Shaping a nanobody for a mixed surface on YajD

The site on YajD, a putative HNH nuclease from Bacilli, posed a problem of mixed chemistry. Its nonpolar side chains lay among charged residues and exposed backbone groups, so a binder had to cover oily surface without stranding polar atoms. Every structure and binding outcome described here came from a predictive model, not from measurement.

Target sequence, possibly a single domain: MPMMKICKCGKIIPIDKRRCSYCDKENPEKYNNKIRHERYDKLRRNKQSKSFYNSKAWRMTRVSALSRDNYLCVHCLLDGHILPAEEVDHIIPIKVDWGKRLSLDNLQSLCFKCHRVKTRADKLKYKELQV

Starting nanobody: QVQLVESGGGSVQAGGSLRLSCAASGQITENFVFGWFRQAPGKEREGVAALFAKNGAAYYADSVKGRFTVSLDNAKNTVYLQMNSLKPEDTALYYCAAFDIEKSGGKYYIISNYWGQGTQVTVSA

Structure prediction before any mutation:
């Protein structure tokens, strides 16, 4: 019987080892640091989003989008229905393209239902929004 | 009362252009929203474009963005749909619609809606 197995990196190692010496040396600290950095970056992006939505620049831009859209849900309008808007939605989400966060042509006024539908569709479309 | 009459439909080869017209008669106010809708055989009706009379803001279905343009000539009470770069999948019966809306108590209500009889658009490969 072979006394060998395959490491997670693909190298052949003795069966009594958990990992090859390369993976053992390189991965414990490096892997933990990567997870720590990824968690920190996610928290920073969430804080940035919260700060943005509380900003004066956003509040003024939101009113401009609503006024342009006559306070109506534009998705309902294209379905032949007249319903009031309740949210202003980023067509391309701010987590996907931060630079378009205040661009009126990247904004649309939506009712609550259409906003939920669009948000779910975005999570399927964009890798940045997947948990 | 408002009556809507569409015209400008017809047959065209893929890549061609057509301009649909929707002549509105009766009292049109700035509170009107105009729309173009289409229905292909065996499919549900879908919205194509919409236009607010008040400020001229226009909206388009994703399938026609960049190819179709909706506009309003207030002097003629006529809504147009310019259709460029036509594709076989644009083949449908095209309807003009008008929605008379009113804001009351912070909400919008449809007072009346009006529909044309439709005009056929056929796009050959």
């Amino acid at each position: 019987m072979p006394m060998m197995k395959i490491c997670k990196c693909g190298k052949i190692i003795p069966i009594d080892k958990r990992r090859c010496s390369y993976c053992d040396k390189e991965n414990p600290e490096k892997y933990n640091n990567k997870i720590r950095h990824e968690r920190y970056d996610k928290l920073r992006r969430n804080k940035q989003s919260k700060s943005f939505y509380n900003s004066k620049a956003w509040r003024m831009t939101r009113v401009s989008a609503l006024s342009r859209d006559n306070y109506l849900c534009v998705h309902c309008l294209l379905d032949g229905h007249i319903l009031p808007a309740e949210e202003v939605d980023h067509i391309i989400p701010i987590k996907v393209d931060w630079g378009k966060r205040l661009s009126l042509d990247n904004l649309q006024s939506l009712c609550f239902k259409c906003h939920r539908v669009k948000t779910r569709a975005d999570k399927l479309k964009y890798k940045e929004l997947q948990v | 009362q408002v009556q809507l009459v569409e015209s400008g439909g017809g047959s065209v080869q893929a890549g061609g252009s057509l301009r649909l017209s929707c002549a509105a008669s009766g009292q049109i106010t700035e509170n009107f929203v105009f729309g173009w809708f289409r229905q292909a055989p065996g499919k549900e009706r879908e919205g194509v474009a919409a236009l607010f009379a008040k400020n001229g803001a226009a909206y388009y279905a994703d399938s026609v963005k960049g190819r179709f343009t909706v506009s309003l000539d207030n002097a003629k009470n006529t809504v147009y749909l310019q259709m460029n770069s036509l594709k076989p999948e644009d083949t449908a019966l095209y309807y003009c619609a008008a929605f008379d809306i009113e804001k009351s108590g912070g909400k919008y209500y449809i007072i009346s809606n009006y529909w044309g009889q439709g005009t056929q658009v056929t796009v050959s490969a």

Numbering ran sequentially along each chain, not by an antibody scheme. On the target, Ser67 to Asp69, Val74 and Leu77 to Asp79 were helical, while Asn70, Leu72 and Gly80 to Leu83 lay in loops. Each step made replacements in the nanobody and was compared with the reference, the best design up to that point.

Step 1 put asparagine in place of Phe52 and serine in place of Asn55, both in CDR2, and was predicted to impair binding. The phenyl ring had rested against the target's Asp69, Asn70, Leu72 and Leu77, while Asn55 had hydrogen-bonded to the Arg68 backbone. The variant could not be placed reliably, but smaller polar groups plausibly left the leucines uncovered.

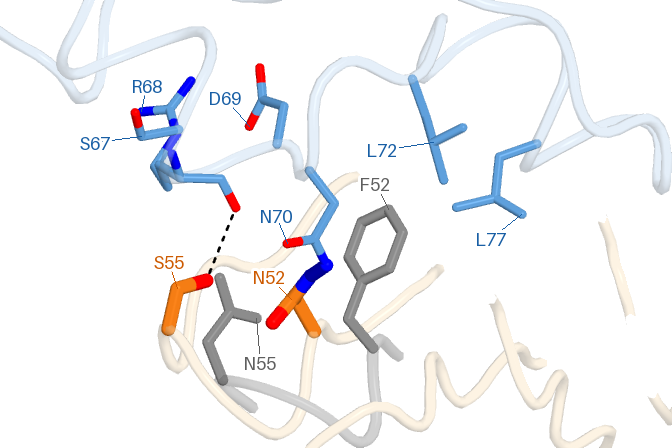
Asn52 and Ser55 near target Arg68, Leu72 and Leu77, with old side chains gray, new ones orange and target residues blue. In every panel, a dashed line is a polar contact in that particular model; some don't hold up in repeat predictions, and the text doesn't count them.

With glutamate in place of Val33 in CDR1 and glutamine in place of Asn55, the modelled interface deteriorated sharply. Val33 had touched the target's Leu77, an unpromising neighbour for a charge, and the longer amide may have fitted poorly beside the Arg68 backbone. No dependable pose emerged to test either idea.

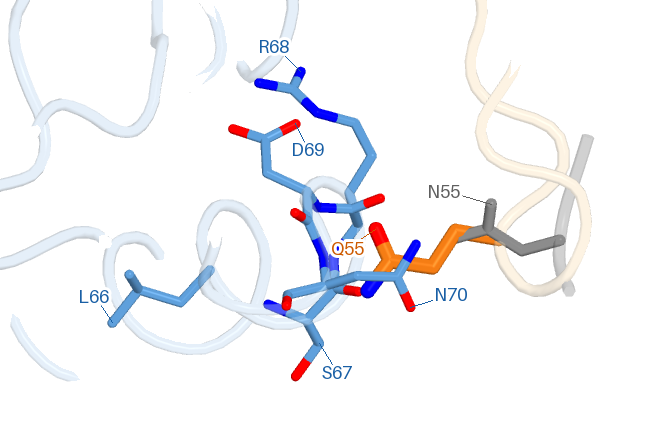
Gln55 near target Arg68, overlaid on the reference pose.

Tyrosine in place of Lys54 and glutamate in place of Tyr59, both in CDR2, were predicted to be very damaging. Lys54 had only grazed the target's Asn70, but Tyr59 had hydrogen-bonded to Asp69 and lain against it and Val74. The new arrangement was uncertain, though glutamate might have repelled the aspartate.

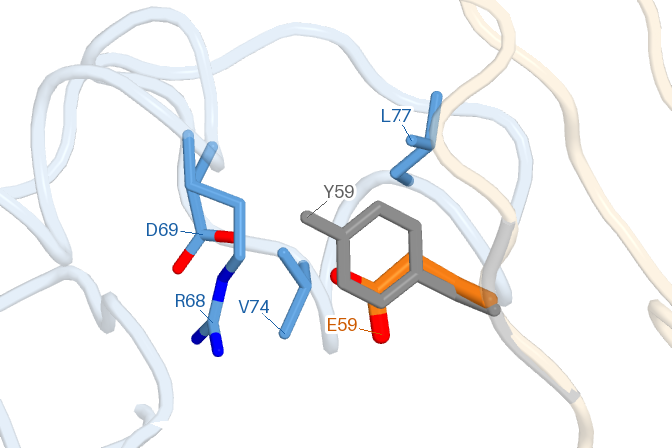
Glu59 near target Asp69 and Val74, overlaid on the reference pose.

Step 4, asparagine in place of Phe52 with serine in place of Tyr108 in CDR3, was predicted to be harmful. Tyr108 had bonded to the target's Asn70 backbone and covered Tyr71 and Leu72. Both rings beside Leu72 were thus removed, perhaps explaining why no convincing complex formed.

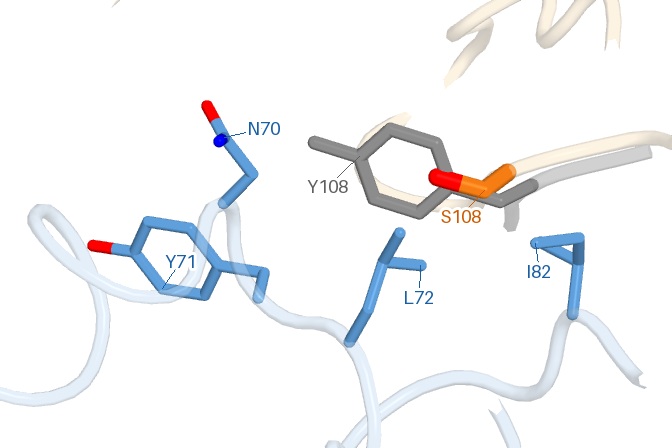
Ser108 near target Asn70, Tyr71 and Leu72, overlaid on the reference pose.

Threonine in place of Val33, with lysine in place of both Phe52 and Tyr59, was predicted to impair binding severely. The binding position was unresolved. Lysine might have paired with the target's Asp69, but all three replacements brought polarity to positions that had covered Leu72, Val74 or Leu77.

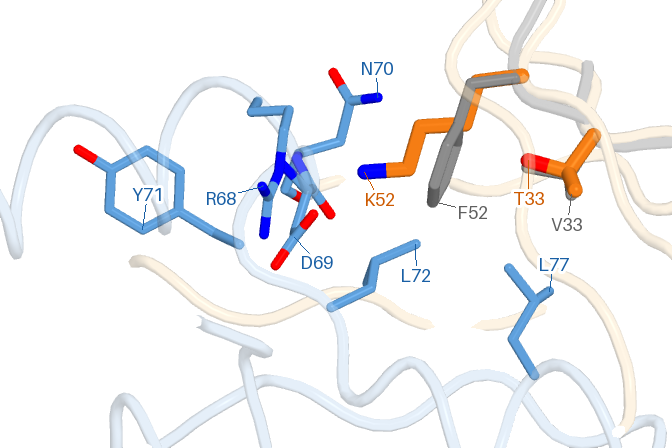
Lys52 and Thr33 near target Leu72 and Leu77, overlaid on the reference pose.

Step 6 combined isoleucine in place of Phe52, phenylalanine in place of Tyr59 and threonine in place of Ile101 in CDR3, and the modelled interface deteriorated. No pose was trustworthy. The replacements removed a flat ring, the hydroxyl able to bond with the target's Asp69, and some nonpolar bulk beside Ile82, and any of these could have mattered.

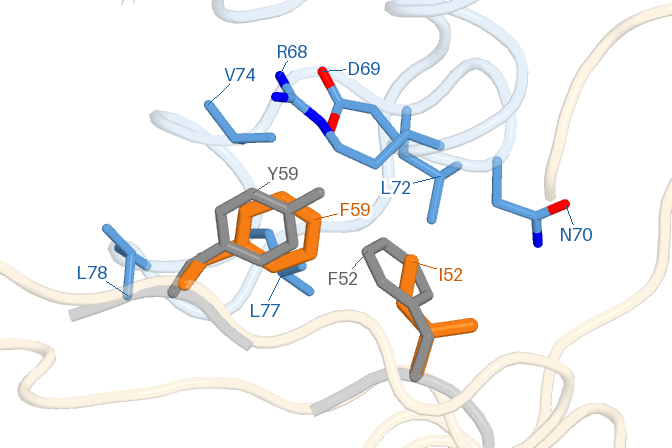
Phe59 and Ile52 near target Asp69, Leu72 and Val74.

Histidine in place of both Phe52 and Lys54, with tyrosine in place of Asn55, was predicted to be damaging. Histidine kept a ring, though a more polar one, and tyrosine discarded the amide at the target's Arg68 backbone. Without a reliable pose, the cause remained open.

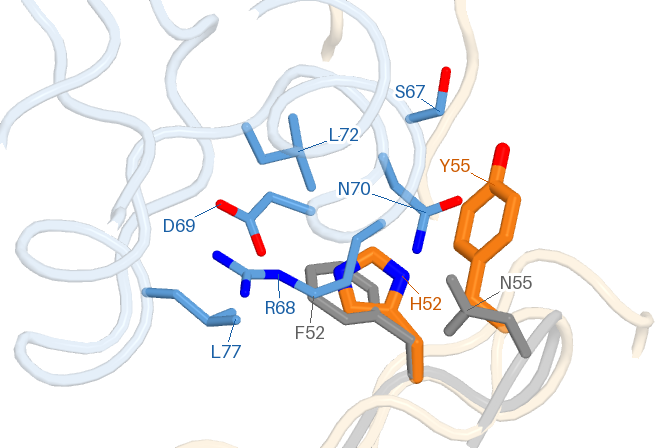
His52 and Tyr55 near target Arg68 and Leu72, overlaid on the reference pose.

Step 8 put tryptophan in place of Phe99 and tyrosine in place of Ser112, both in CDR3, and was predicted to improve binding. The larger indole kept the contacts with the target's Gly80 and Ile82 and also reached Leu77, a plausible source of the gain. Position 112 made no lasting contact before or after. The nanobody's Tyr59 gained a hydrogen bond to Arg68 but lost its packing against Asp69. This design became the reference.

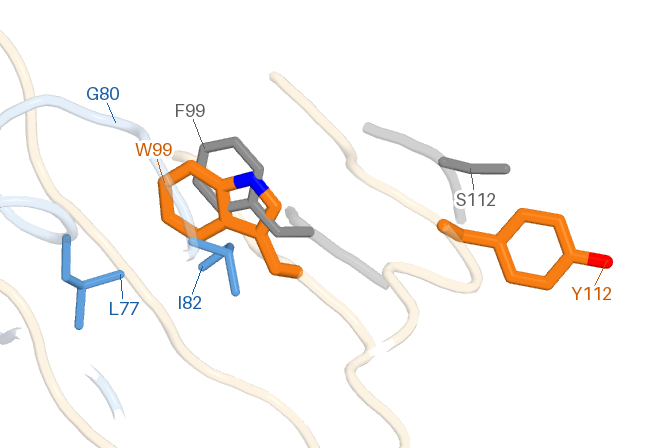
Trp99 and Tyr112 with target Leu77, Gly80 and Ile82.

With asparagine in place of Ile110 and threonine in place of Ile111, also in CDR3, the modelled interface improved greatly. Ile110 had lain against the target's Ile82, whereas Asn110 only brushed Gly80 to Ile82. Thr111, at a previously idle position, bonded to the Gly80 backbone. Elsewhere on the nanobody, Tyr112 bonded to the Leu77 backbone and Lys54 to Asn70 and the Ser67 backbone, while Trp99 left Leu77 and Gly80. The interface seemed to have traded some packing for hydrogen bonds. Both replacements were carried forward.

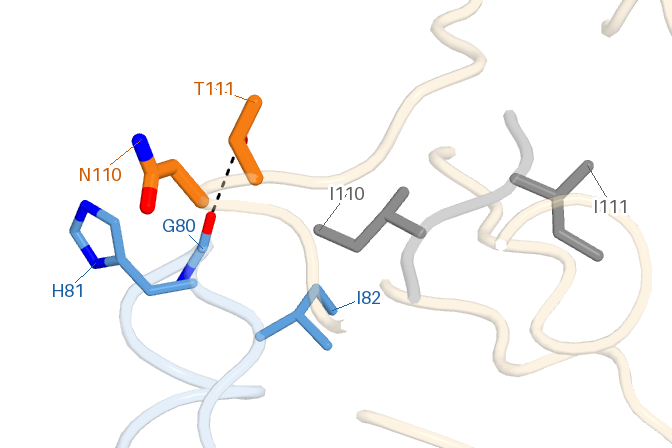
Asn110 and Thr111 near target Gly80, His81 and Ile82, with the old binder overlaid on the new pose.

Tryptophan in place of Ile101 and aspartate in place of Gly105, both in CDR3, were predicted to be harmless but no better. Trp101 reached the target's Leu72, where isoleucine had made no stable contact in this reference, and position 105 stayed clear of the target. Asn110 gained a main-chain bond with Ile82 as Thr111 lost its bond to Gly80, changes that may have cancelled. The reference stood.

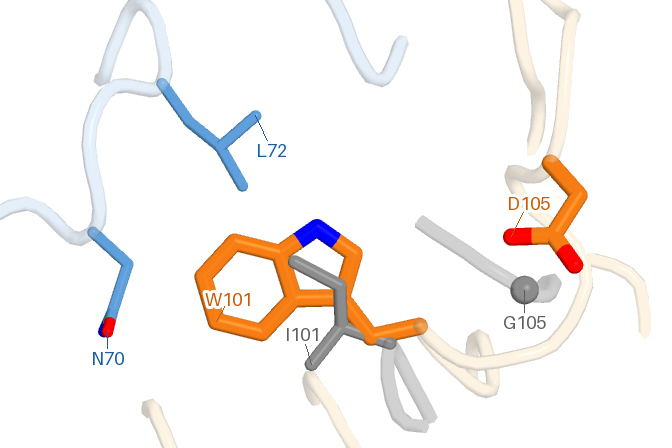
Trp101 and Asp105 with target Asn70 and Leu72.

Step 11 put arginine in place of Ala53 in CDR2, aspartate in place of Gly105 and lysine in place of Tyr109 in CDR3, and was predicted to be advantageous. None of the new residues held a contact, and Tyr109 had merely skimmed the target's Ile82, so direct interactions did not explain the gain. The nanobody's Phe52 and Ile101 settled against Leu72, while Val33 left Leu77. This became the reference, in which Asn110 bonded main chain to main chain with Ile82 and touched Leu83.

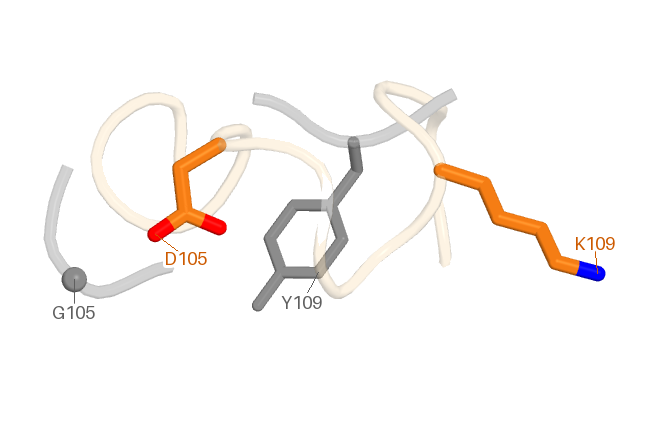
Lys109 and Asp105, with the old binder overlaid on the new pose and no target residue near enough to draw.

Phenylalanine in place of Trp99 and leucine in place of Asn110 were predicted to be very harmful. Both new side chains touched the target's Ile82, but position 110 lost its main-chain bond and its Leu83 contact. The nanobody's Ile101 also left Asn70 and Leu72, suggesting that CDR3 had shifted.

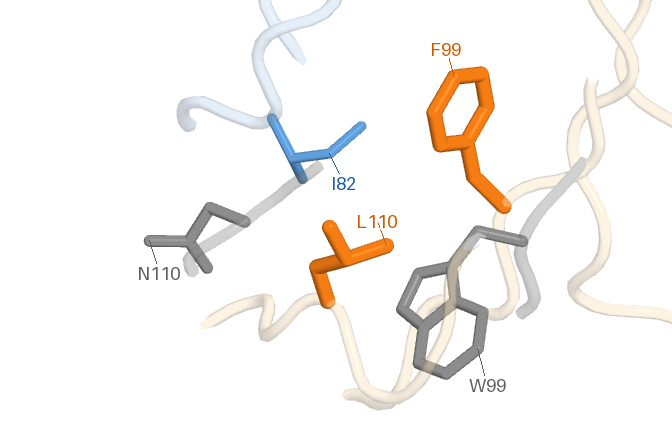
Leu110 and Phe99 near target Ile82, with the old binder overlaid on the new pose.

With asparagine in place of Phe52 and leucine in place of Asn110, the modelled interface deteriorated badly. No credible pose remained, possibly because the hold on the target's Leu72 and Leu77 and the hold on Ile82 were disturbed together.

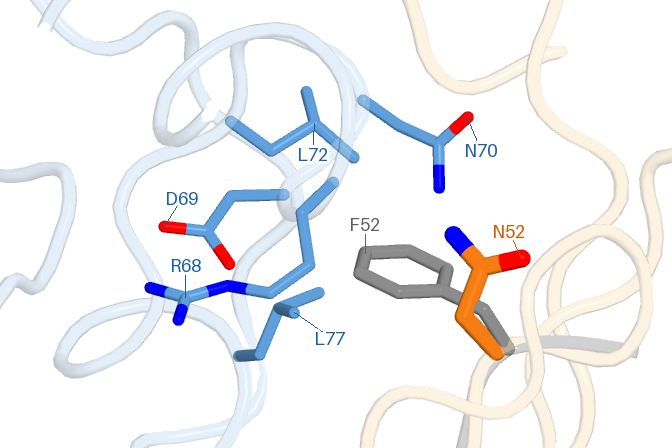
Asn52 near target Leu72 and Leu77, overlaid on the reference pose.

Step 14, leucine in place of Ile101 with serine in place of Tyr112, was predicted to impair binding. Leu101 kept the target's Ile82 but lost Asn70 and Leu72. Serine, probably too short, reproduced neither the bond to the Leu77 backbone nor the contact with Gly80. Main-chain bonds from the nanobody's framework Gly47 to Leu78 and from Asn110 to Ile82 also disappeared.

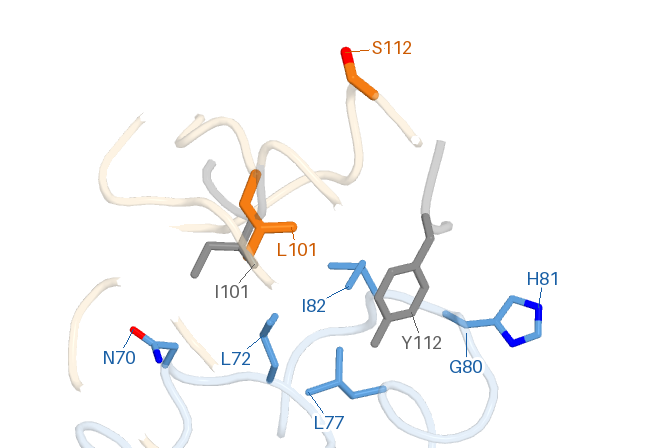
Leu101 and Ser112 with target Leu72, Leu77, Gly80 and Ile82.

Threonine in place of both Phe52 and Tyr59, with valine in place of Asn110, was predicted to be severely damaging. The variant had no well-defined position. Short branched side chains were unlikely to cover the target's Leu72, Val74 and Leu77 as the rings had.

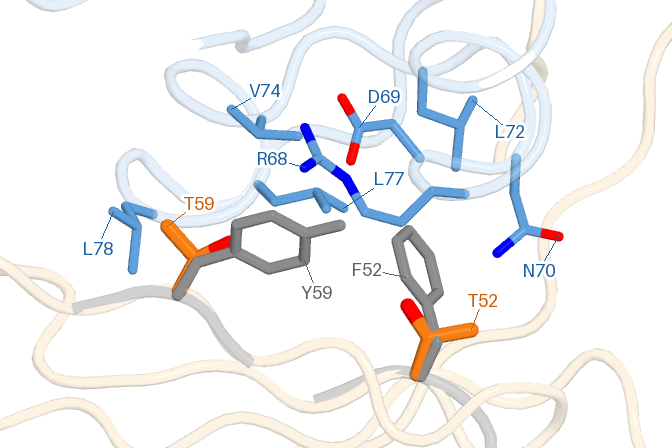
Thr52 and Thr59 near target Asp69, Leu72 and Val74, overlaid on the reference pose.

Step 16 put asparagine in place of Phe52 and arginine in place of Ser104 in CDR3, and the modelled interface deteriorated steeply. Asn52 hydrogen-bonded to the target's Asn70 but gave up the ring's broad packing, and Arg104 lost the serine's contact with Ile82. A new polar bond apparently could not repay the lost coverage.

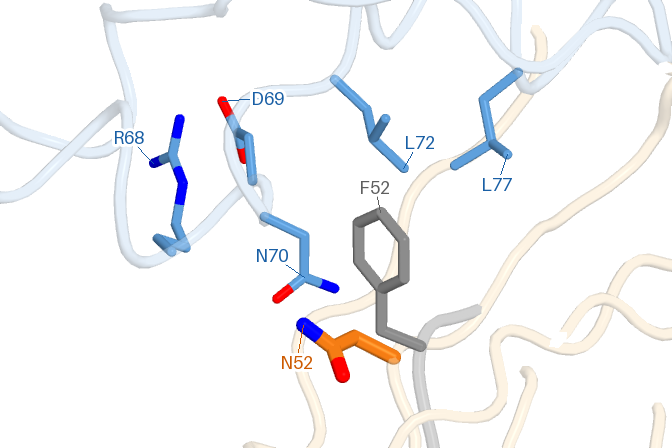
Asn52 near target Asn70, Leu72 and Leu77.

Phenylalanine in place of Tyr59 and methionine in place of Tyr112 were predicted to be highly damaging. Packing against the target's Asp69, Val74 and Gly80 survived, but the hydrogen bonds to Asp69 and the Leu77 backbone vanished, as did that of Asn110 to Ile82. Nonpolar bulk seemed insufficient without the tyrosine hydroxyls.

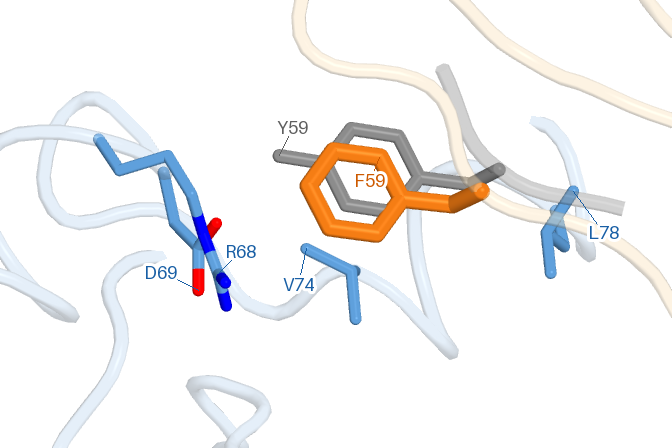
Phe59 near target Asp69 and Val74.

Alanine in place of Asn110 and asparagine in place of Tyr112 were predicted to impair binding greatly. Ala110 touched the target's Ile82 without the main-chain bond, and Asn112 held neither Leu77 nor Gly80. Since alanine can form the same backbone bonds as asparagine, the loss probably reflected a change in how the loop sat.

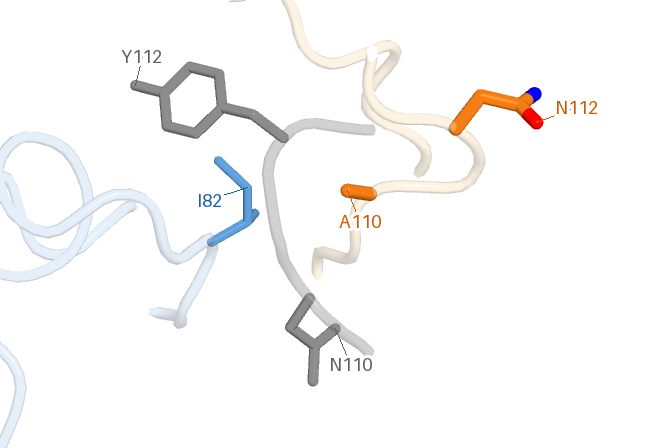
Ala110 and Asn112 with target Ile82, the old binder overlaid on the new pose.

The best design overall came from step 11. It carried Arg53, Trp99, Asp105, Lys109, Asn110, Thr111 and Tyr112, had a confidently modelled interface, and was predicted to bind far better than the starting nanobody.

Final nanobody: QVQLVESGGGSVQAGGSLRLSCAASGQITENFVFGWFRQAPGKEREGVAALFRKNGAAYYADSVKGRFTVSLDNAKNTVYLQMNSLKPEDTALYYCAAWDIEKSDGKYKNTYNYWGQGTQVTVSA

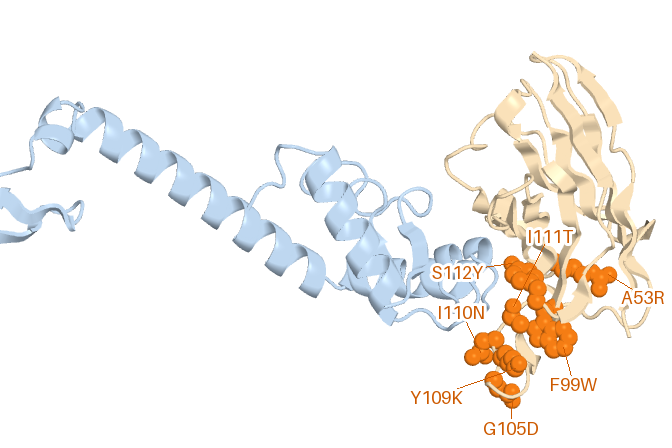
The whole final complex, with the target pale blue, the binder pale orange and side chains that differ from the start as orange spheres.

Because replacements always came in groups, no single residue's contribution was established. In CDR2, the predictions favored a nonpolar aromatic ring at 52 over the target's Leu72 and Leu77, asparagine at 55 by the Arg68 backbone, and tyrosine at 59 to cover Val74 and bond with Asp69. In CDR3, they favored Trp99, Ile101 and a small Ser104 around the target's Ile82, although tryptophan appeared tolerated at 101. They also favored polar Asn110 and Thr111 along the Ile82 and Gly80 backbone, and Tyr112 reaching that of Leu77. The framework's Phe37 and Gly47 completed the interface at Gly80 and Leu78. Charges were accommodated at nanobody positions 53, 105 and 109, away from direct contact. The predictions argued against losing the phenyl ring at 52, giving up the tyrosines at 59 and 112, or placing an aliphatic side chain at 110.